# Fitting a minibinder to ATP synthase subunit delta

How does a small helical protein hold on to a surface where greasy side chains lie among charged ones? Covering hydrocarbon is generally favorable, but taking a charge away from water is costly unless it finds a partner. Here the surface belongs to ATP synthase subunit delta from Eubacteriaceae, and the binder has 67 residues.

Target sequence: MSSILTRRYASALLQVGKEHDLLDEFLEQYAEMINQIKKEKKFEQLLNSPRIIHSQKKKIINEVFANTMNSYFLNFIYVLIDKGRLTYLEEIFLDFKEMVYKEKDILPIKVVSAIPLKEEQLVRVKEKLTKILKKEILIQNKVDPSIIGGLIVYAGDKILDGSIKSKIAKLKVNLKEIRLQEIGVN

Starting binder: LSPADARLVERMVAYLFGLPFEGGGEGESLEITDEEHDRVRSDPEVFDAFLRQLRIAAEQLRAAEAQ

Structure prediction before any mutation:
Amino acid sequence: MSSILTRRYASALLQVGKEHDLLDEFLEQYAEMINQIKKEKKFEQLLNSPRIIHSQKKKIINEVFANTMNSYFLNFIYVLIDKGRLTYLEEIFLDFKEMVYKEKDILPIKVVSAIPLKEEQLVRVKEKLTKILKKEILIQNKVDPSIIGGLIVYAGDKILDGSIKSKIAKLKVNLKEIRLQEIGVN
Amino acid sequence: LSPADARLVERMVAYLFGLPFEGGGEGESLEITDEEHDRVRSDPEVFDAFLRQLRIAAEQLRAAEAQ
Repeated sequence: MSSILTRRYASALLQVGKEHDLLDEFLEQYAEMINQIKKEKKFEQLLNSPRIIHSQKKKIINEVFANTMNSYFLNFIYVLIDKGRLTYLEEIFLDFKEMVYKEKDILPIKVVSAIPLKEEQLVRVKEKLTKILKKEILIQNKVDPSIIGGLIVYAGDKILDGSIKSKIAKLKVNLKEIRLQEIGVN
Repeated sequence: LSPADARLVERMVAYLFGLPFEGGGEGESLEITDEEHDRVRSDPEVFDAFLRQLRIAAEQLRAAEAQ
């Protein structure tokens, strides 16, 4: 869920990342931090506890993450702690990630298949989408054995103009090797 | 750092990261009570020991994932 508050923090991080050429590093490190925190529910509960004062939360974050993470990114996390916004960490990340993709004119595409696609199939899909959409395409193949023979293509961006939607539909008609089943794309 | 505090620190970090901890056998709980949380957060020496143990545990878990 996106809010004015979470967008403001995401925009601030985006601006710092643009100024220092650190957007890719921030994206990677932010995703890693969320992954590590969510892995251990009791650690997540500690970080969100009102019994731990802000300065102690910052020291905990420093001891766990400072060896592996950029100081500009950690300073952003310290600001979230100081403002009592650490509970919004994941929501802010989703807004930040969307903003980075828009900044780089990257369209994330998820391809769901019953079995893992071959590397050359993914390259072919990426090449065709790039030509049709005139955008850099970030492809992720996700395997769902419950679908019966075929591919489901999601443009997972929640903002899709009609011209992009039409171009994706035309792509499915032209990609016979990968067009087996149409579910959930609209 | 007292032996009791050292055990509390080790137990708390093991609890936070789902690591095995050999309990004391004298009725020691794996769960951390509110009083035990207060002990760790309120005494600077105990809190510093907790931070050092936290760093070690986090590094070990990260290294295990990278294998």

All structures and outcomes below are computed predictions, untested by experiment.

At the start, the binder's first helix lies against target K42, F43 and L46, and its second meets target R51, I52 and Q56. Its third runs along the target from Q56 to T68.

## Candidate 1

If the starting design acquires D38H, F47L and R55D, which way does predicted binding move? Sharply downward.

The model cannot place this binder reliably. Originally, binder D38 grazes target R51, binder F47 rests on target Q56, K59 and I60, and binder R55 forms a salt bridge with target E63. Shrinking the ring and facing an acid with another acid are both plausible costs, but their effects cannot be separated.

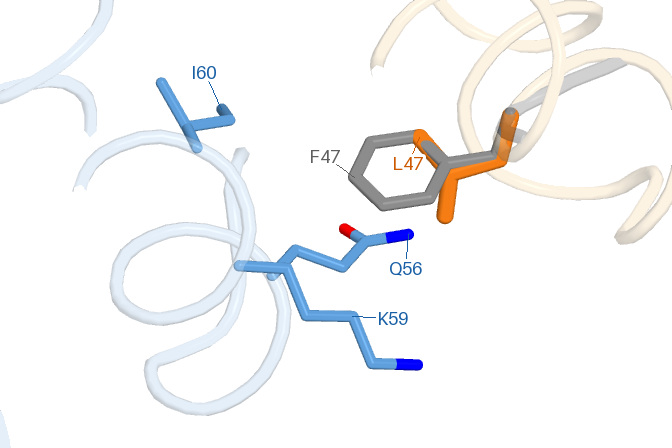
F47L overlaid on the earlier pose near target Q56, K59 and I60, with the old side chain gray, the new one orange and target residues blue. Dashes in these pictures mark polar contacts in a single prediction; the description keeps to bonds found in a majority of the models.

## Candidate 2

Is the variant with Y15F, L16M and R41A predicted to bind worse than the best design so far? Yes, it is worse.

Binder position 15 loosens against target K42. Alanine at binder 41 keeps the backbone hydrogen bond to target Q56, but gives up arginine's hydrogen bond to the target R51 backbone and its packing on R51 and I52. Binder M16 adds target F43 to its contacts, and binder F50 reaches target L46, but these gains apparently fail to compensate.

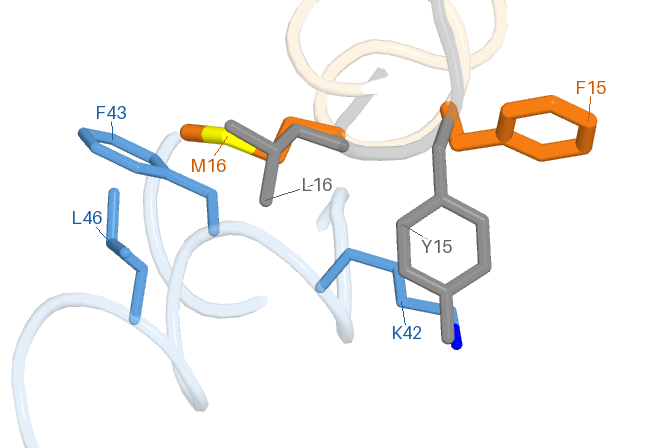
L16M and Y15F beside target K42, F43 and L46.

## Candidate 3

What is the expected outcome of L51E? Greatly diminished binding.

Binder L51 nestles against target K59, I60 and E63, and with glutamate no dependable pose emerges. The target lysine might seem a welcoming partner, but the new charge would also sit beside an isoleucine and another acid. The leucine probably serves by covering the hydrocarbon parts of these side chains.

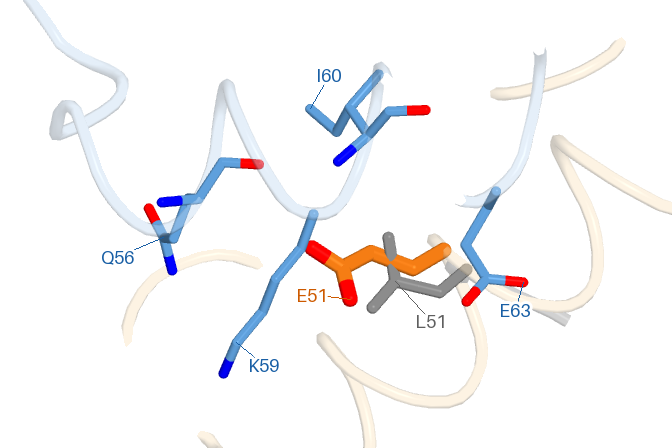
L51E overlaid on the earlier pose, with target Q56, K59, I60 and E63.

## Candidate 4

Going by predicted binding, would I regret ordering M12F, G25P and D34E together? No, binding improves.

The contacts do not explain why. Binder position 12 still only brushes target L46, position 25 has no lasting target contact, and position 34 keeps its salt bridge to target R51. Proline may stiffen the binder's loop, but no mutation can be credited individually. All three are carried forward.

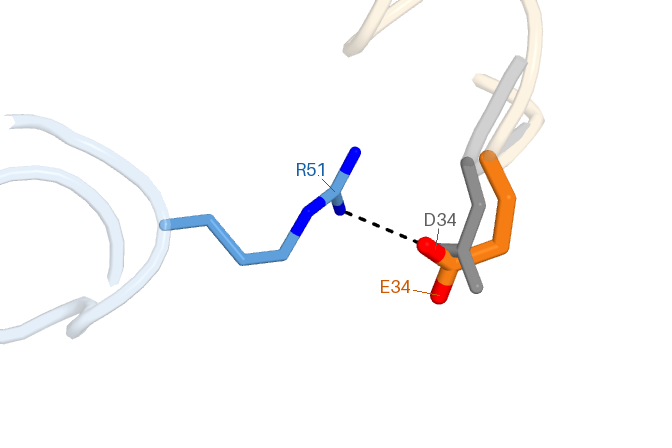
D34E beside target R51.

## Candidate 5

Can the H37L variant out-bind the best design so far? Yes, it is predicted to.

Histidine at binder 37 hardly reaches target R51, whereas leucine packs against it. Arginine carries a hydrocarbon stretch beneath its charged tip, so a nonpolar neighbor can suit it, which probably accounts for the gain. H37L is carried forward.

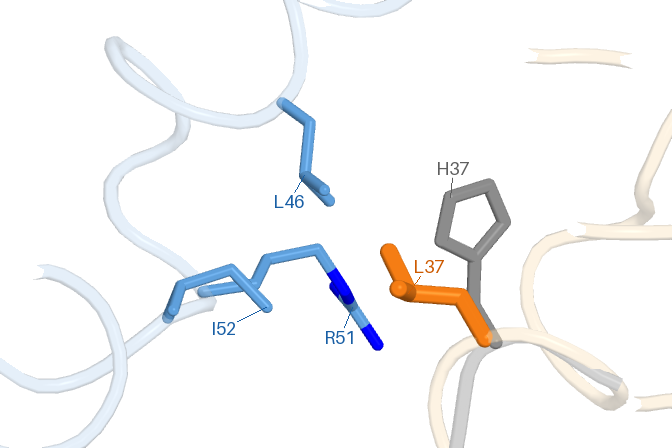
H37L with target L46, R51 and I52.

## Candidate 6

Does A58K make this a weaker binder in the model? Yes, much weaker.

Binder A58 sits against target V64. Lysine keeps that contact and adds a hydrogen bond to the valine's backbone, but the whole pose shifts. Binder Y15 slides from target K42 to E40, binder L16 leaves target K42 and L46 for F43, and binder F12 meets target K42. The likely lesson is that a small residue lets the helix seat properly, and a new hydrogen bond cannot repay the displacement.

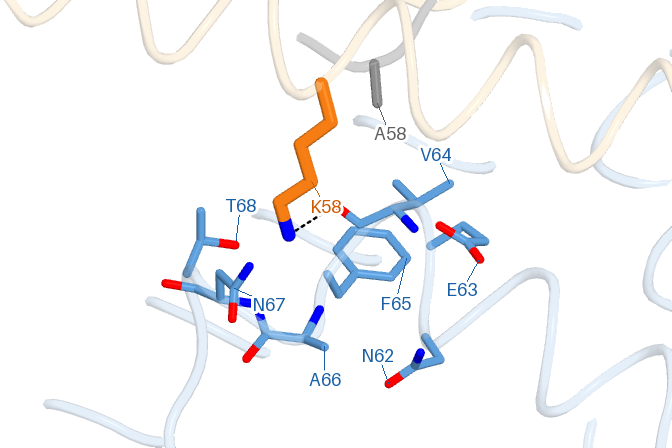
A58K beside the target stretch from N62 to T68, including V64.

## Candidate 7

Suppose the best design so far acquires L16I: where does predicted binding go? Steeply down.

Leucine at binder 16 lies on target K42 and L46, while isoleucine trades these for target F43. Binder F17 also loses target E40, although binder R55 gains packing on target E63. The two isomers are similarly greasy, so shape is the likely cause: isoleucine branches closer to the backbone and fills a different space.

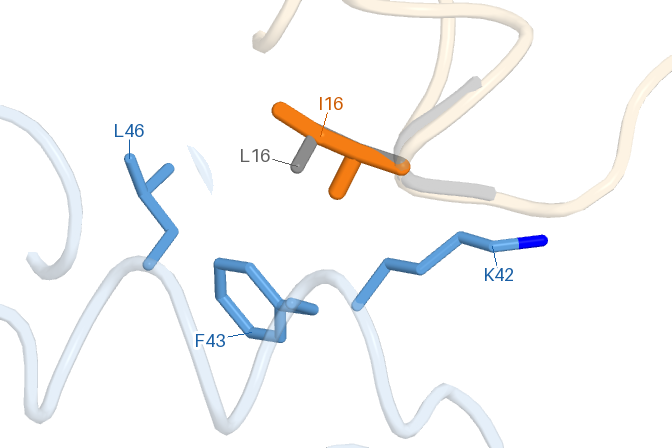
L16I with target K42, F43 and L46.

## Candidate 8

Is the variant with L16N, L51M and R55N a worse binder than the best design so far? Yes, it is predicted to be far worse.

No reliable pose is found. Asparagine at binder 16 puts a short polar group where leucine covers target K42 and L46, and at binder 55 it removes the charge paired with target E63. Methionine at binder 51 stays nonpolar but changes the shape offered to target K59, I60 and E63. Any of these could contribute.

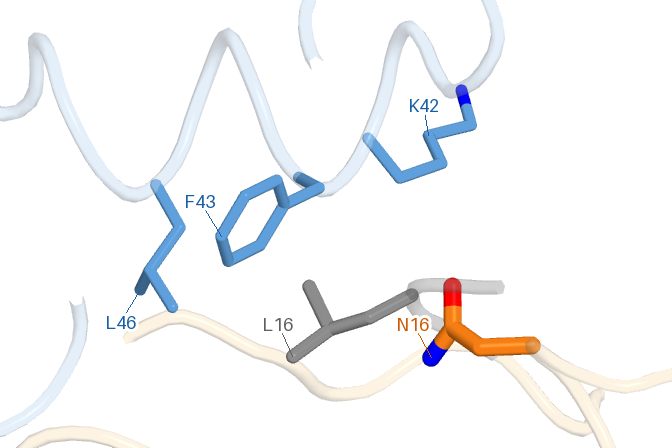
L16N overlaid on the earlier pose near target K42, F43 and L46.

## Candidate 9

What binding outcome is expected from F17H? A large loss.

Binder F17 packs against target E40 and F43, and the histidine variant has no convincing placement. Histidine is also a flat ring, but it is smaller and much more polar. This spot seems to need the hydrophobic face of phenylalanine.

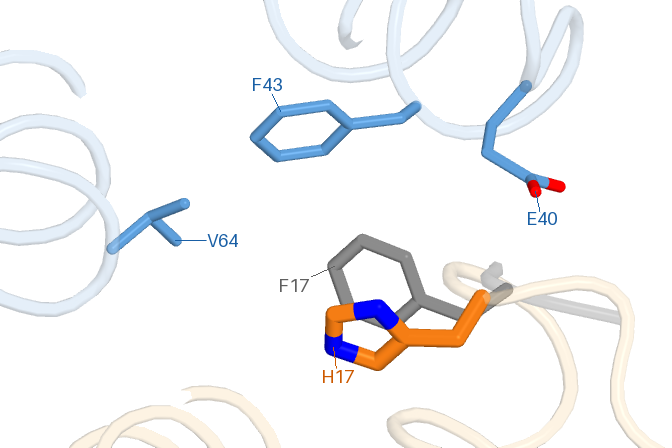
F17H with target E40, F43 and V64.

## Candidate 10

Is E59N a mutation I would regret ordering? Not really; predicted binding is about unchanged.

Binder E59 hydrogen-bonds to target N67 in the starting design, but by now only skims it, as does asparagine. Such a marginal contact probably has little to lose. The mutation is not kept.

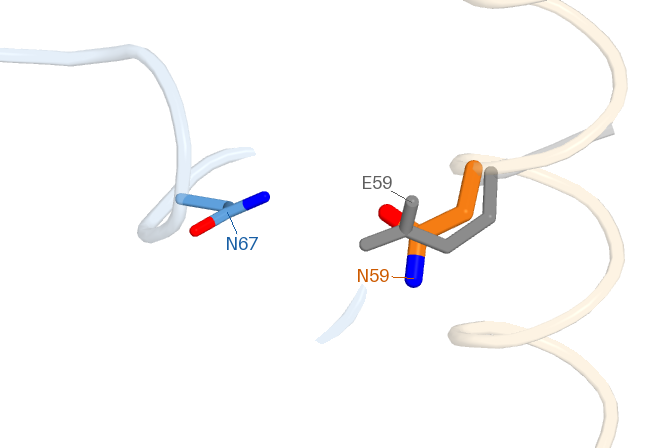
E59N beside target N67.

## Candidate 11

Can F12Y, L37M and R41E together beat the best design so far? No, predicted binding falls short.

Binder R41 lies close to target R51, a like charge, and glutamate turns that encounter into a salt bridge. However, the hydrogen bond to the target R51 backbone disappears, and binder M37 touches R51 only lightly, as does binder Y12. Binder D38 loses its own salt bridge to that arginine, while binder F17 and F47 lose target E40 and K59, respectively. The new charge pair appears to be outweighed by what goes missing.

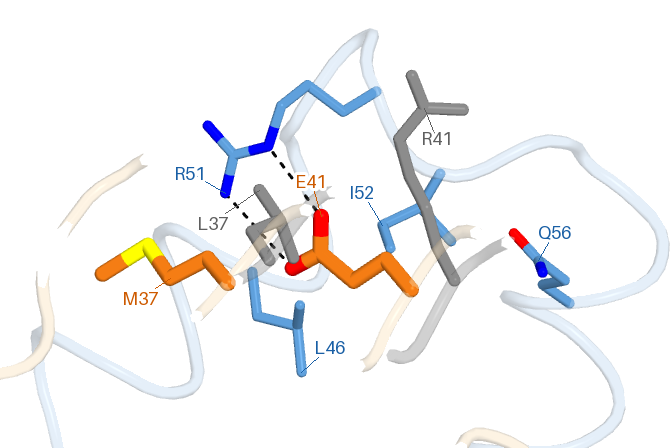
R41E and L37M with target L46, R51, I52 and Q56.

## Candidate 12

Do Y15R, P25G and R41F weaken the binder? Yes, the prediction is weaker binding.

Arginine at binder 15 makes only glancing contact with target K42, where tyrosine packs. Binder 25 still has no persistent partner. Binder F41 spreads over target L46, I52, Q56 and I60, but cannot make arginine's hydrogen bond to the target R51 backbone. Meanwhile, binder F47 loses target I60 and binder F50 loses target L46, so the new ring may largely be taking over its neighbors' contacts. The blame cannot be assigned to one mutation.

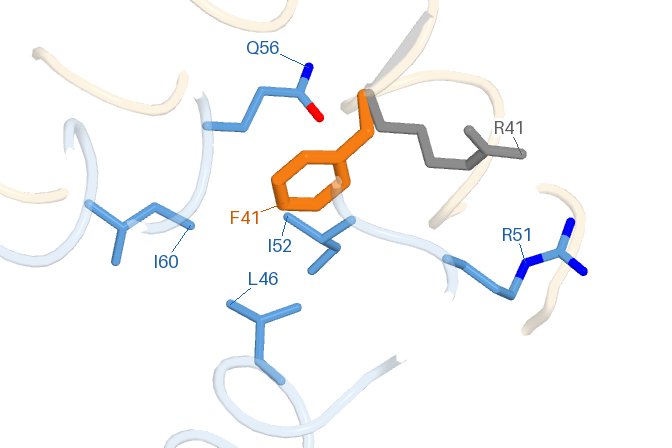
R41F with target L46, R51, I52, Q56 and I60.

## Candidate 13

If the best design so far takes on L16M, E34H and L37I, which way does predicted binding move? Far downward.

The model settles on no trustworthy pose. The mutations replace the binder leucine on target K42 and L46, the binder leucine on target R51, and an acid that now only grazes R51. Both leucine replacements are hydrophobic, hinting that shape matters, though neither is isolated here.

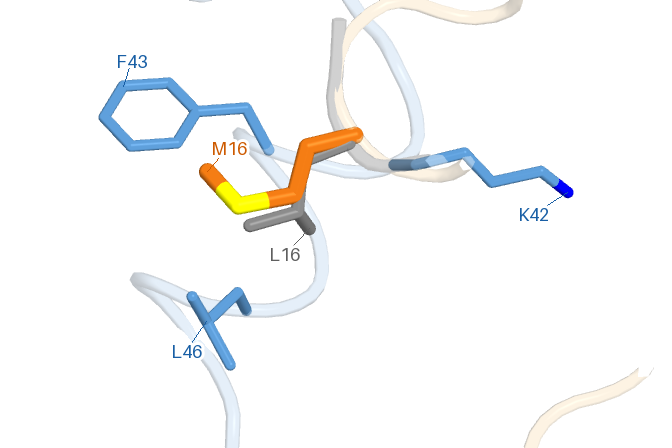
L16M overlaid on the earlier pose, with target K42, F43 and L46.

## Candidate 14

Is R41E on its own worse than the best design so far? Yes, predicted binding is much worse.

This time there is no credible pose, and the contacts do not explain why the same mutation fares less badly with its companions in candidate 11. Binder R41 evidently offers more than its proximity to target R51 costs, probably through its hydrogen bond to that residue's backbone and its packing on target R51 and I52.

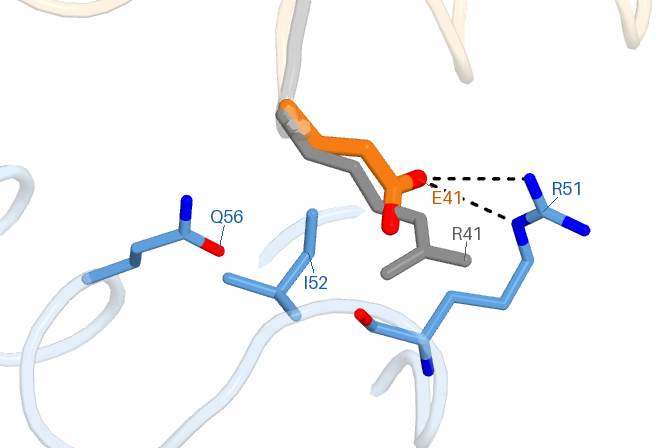
R41E with target R51, I52 and Q56.

## Candidate 15

What should we expect from L16I, F17M and F50E? Severely diminished binding.

The binder again lacks a reliable placement. L16I is already damaging alone, so this says little about the others. Still, F17M removes the binder ring on target E40 and F43, and F50E puts a charge where a binder ring covers target L46 and I60, a chemically unpromising exchange.

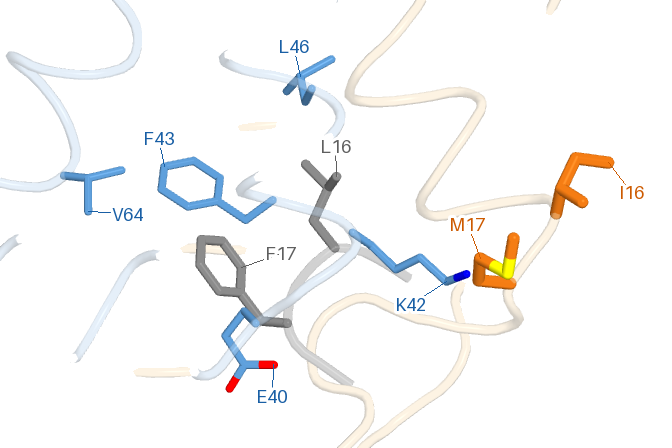
L16I and F17M overlaid on the earlier pose near target E40, K42, F43, L46 and V64.

## Candidate 16

Would I regret ordering L37F? Not really; modelled binding stays about level.

Phenylalanine at binder 37 keeps the packing on target R51 and extends to target L46 and I52, while binder F47 loses target K59. The gains and the loss may cancel. Leucine stays.

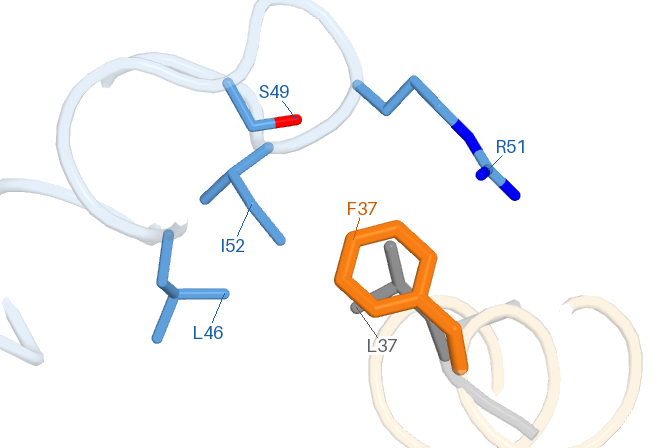
L37F with target L46, S49, R51 and I52.

## Candidate 17

Can the E22P variant out-bind the best design so far? No, the prediction is roughly a tie.

Binder position 22 lies in a loop, and neither residue holds a contact with the target, which fits the lack of effect. The mutation is not kept.

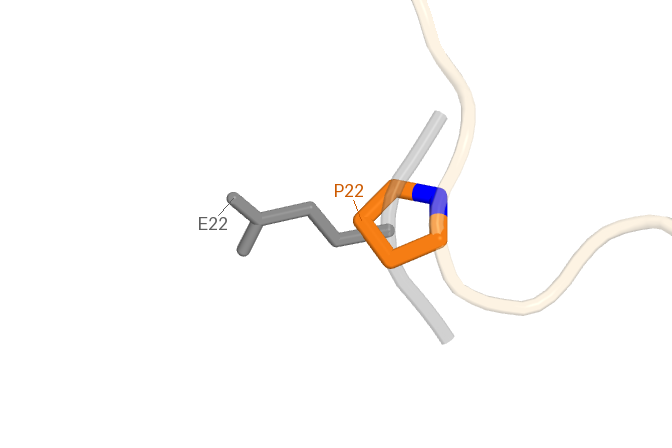
E22P, with no target residue near enough to draw.

## What this target wants

The best design overall is candidate 5, carrying M12F, G25P, D34E and H37L. Its modelled interface is confident, and its predicted binding is far better than that of the start.

Final binder: LSPADARLVERFVAYLFGLPFEGGPEGESLEITEEELDRVRSDPEVFDAFLRQLRIAAEQLRAAEAQ

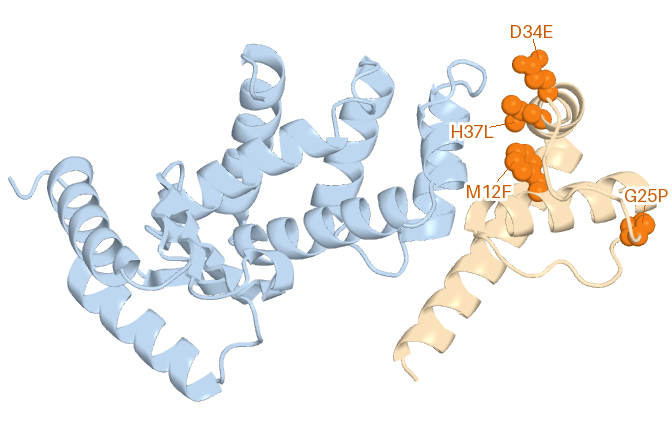
The final complex, with the target pale blue, the binder pale orange and side chains that differ from the start as orange spheres.

The predictions favor a well-fitted hydrophobic center. Binder F47, F50, L51 and L54 gather around target I60, while binder Y15, L16 and F17 cover the region from target E40 to L46. Single mutations support leucine at binder 16 and 51, phenylalanine at 17 and a small residue at 58, facing target V64.

Around target R51, they favor leucine or phenylalanine at binder 37 and arginine at 41, despite the like charge. The final model also pairs binder D38, R55 and E65 with target R51, E63 and K39, respectively, though these salt bridges are not tested individually. Binder 22 and 59 tolerate the substitutions tried.

The changes to avoid, on these predictions, are polar or charged groups in the hydrophobic center, isoleucine at binder 16, a long side chain at 58, and giving up R41 for the sake of an apparent charge match.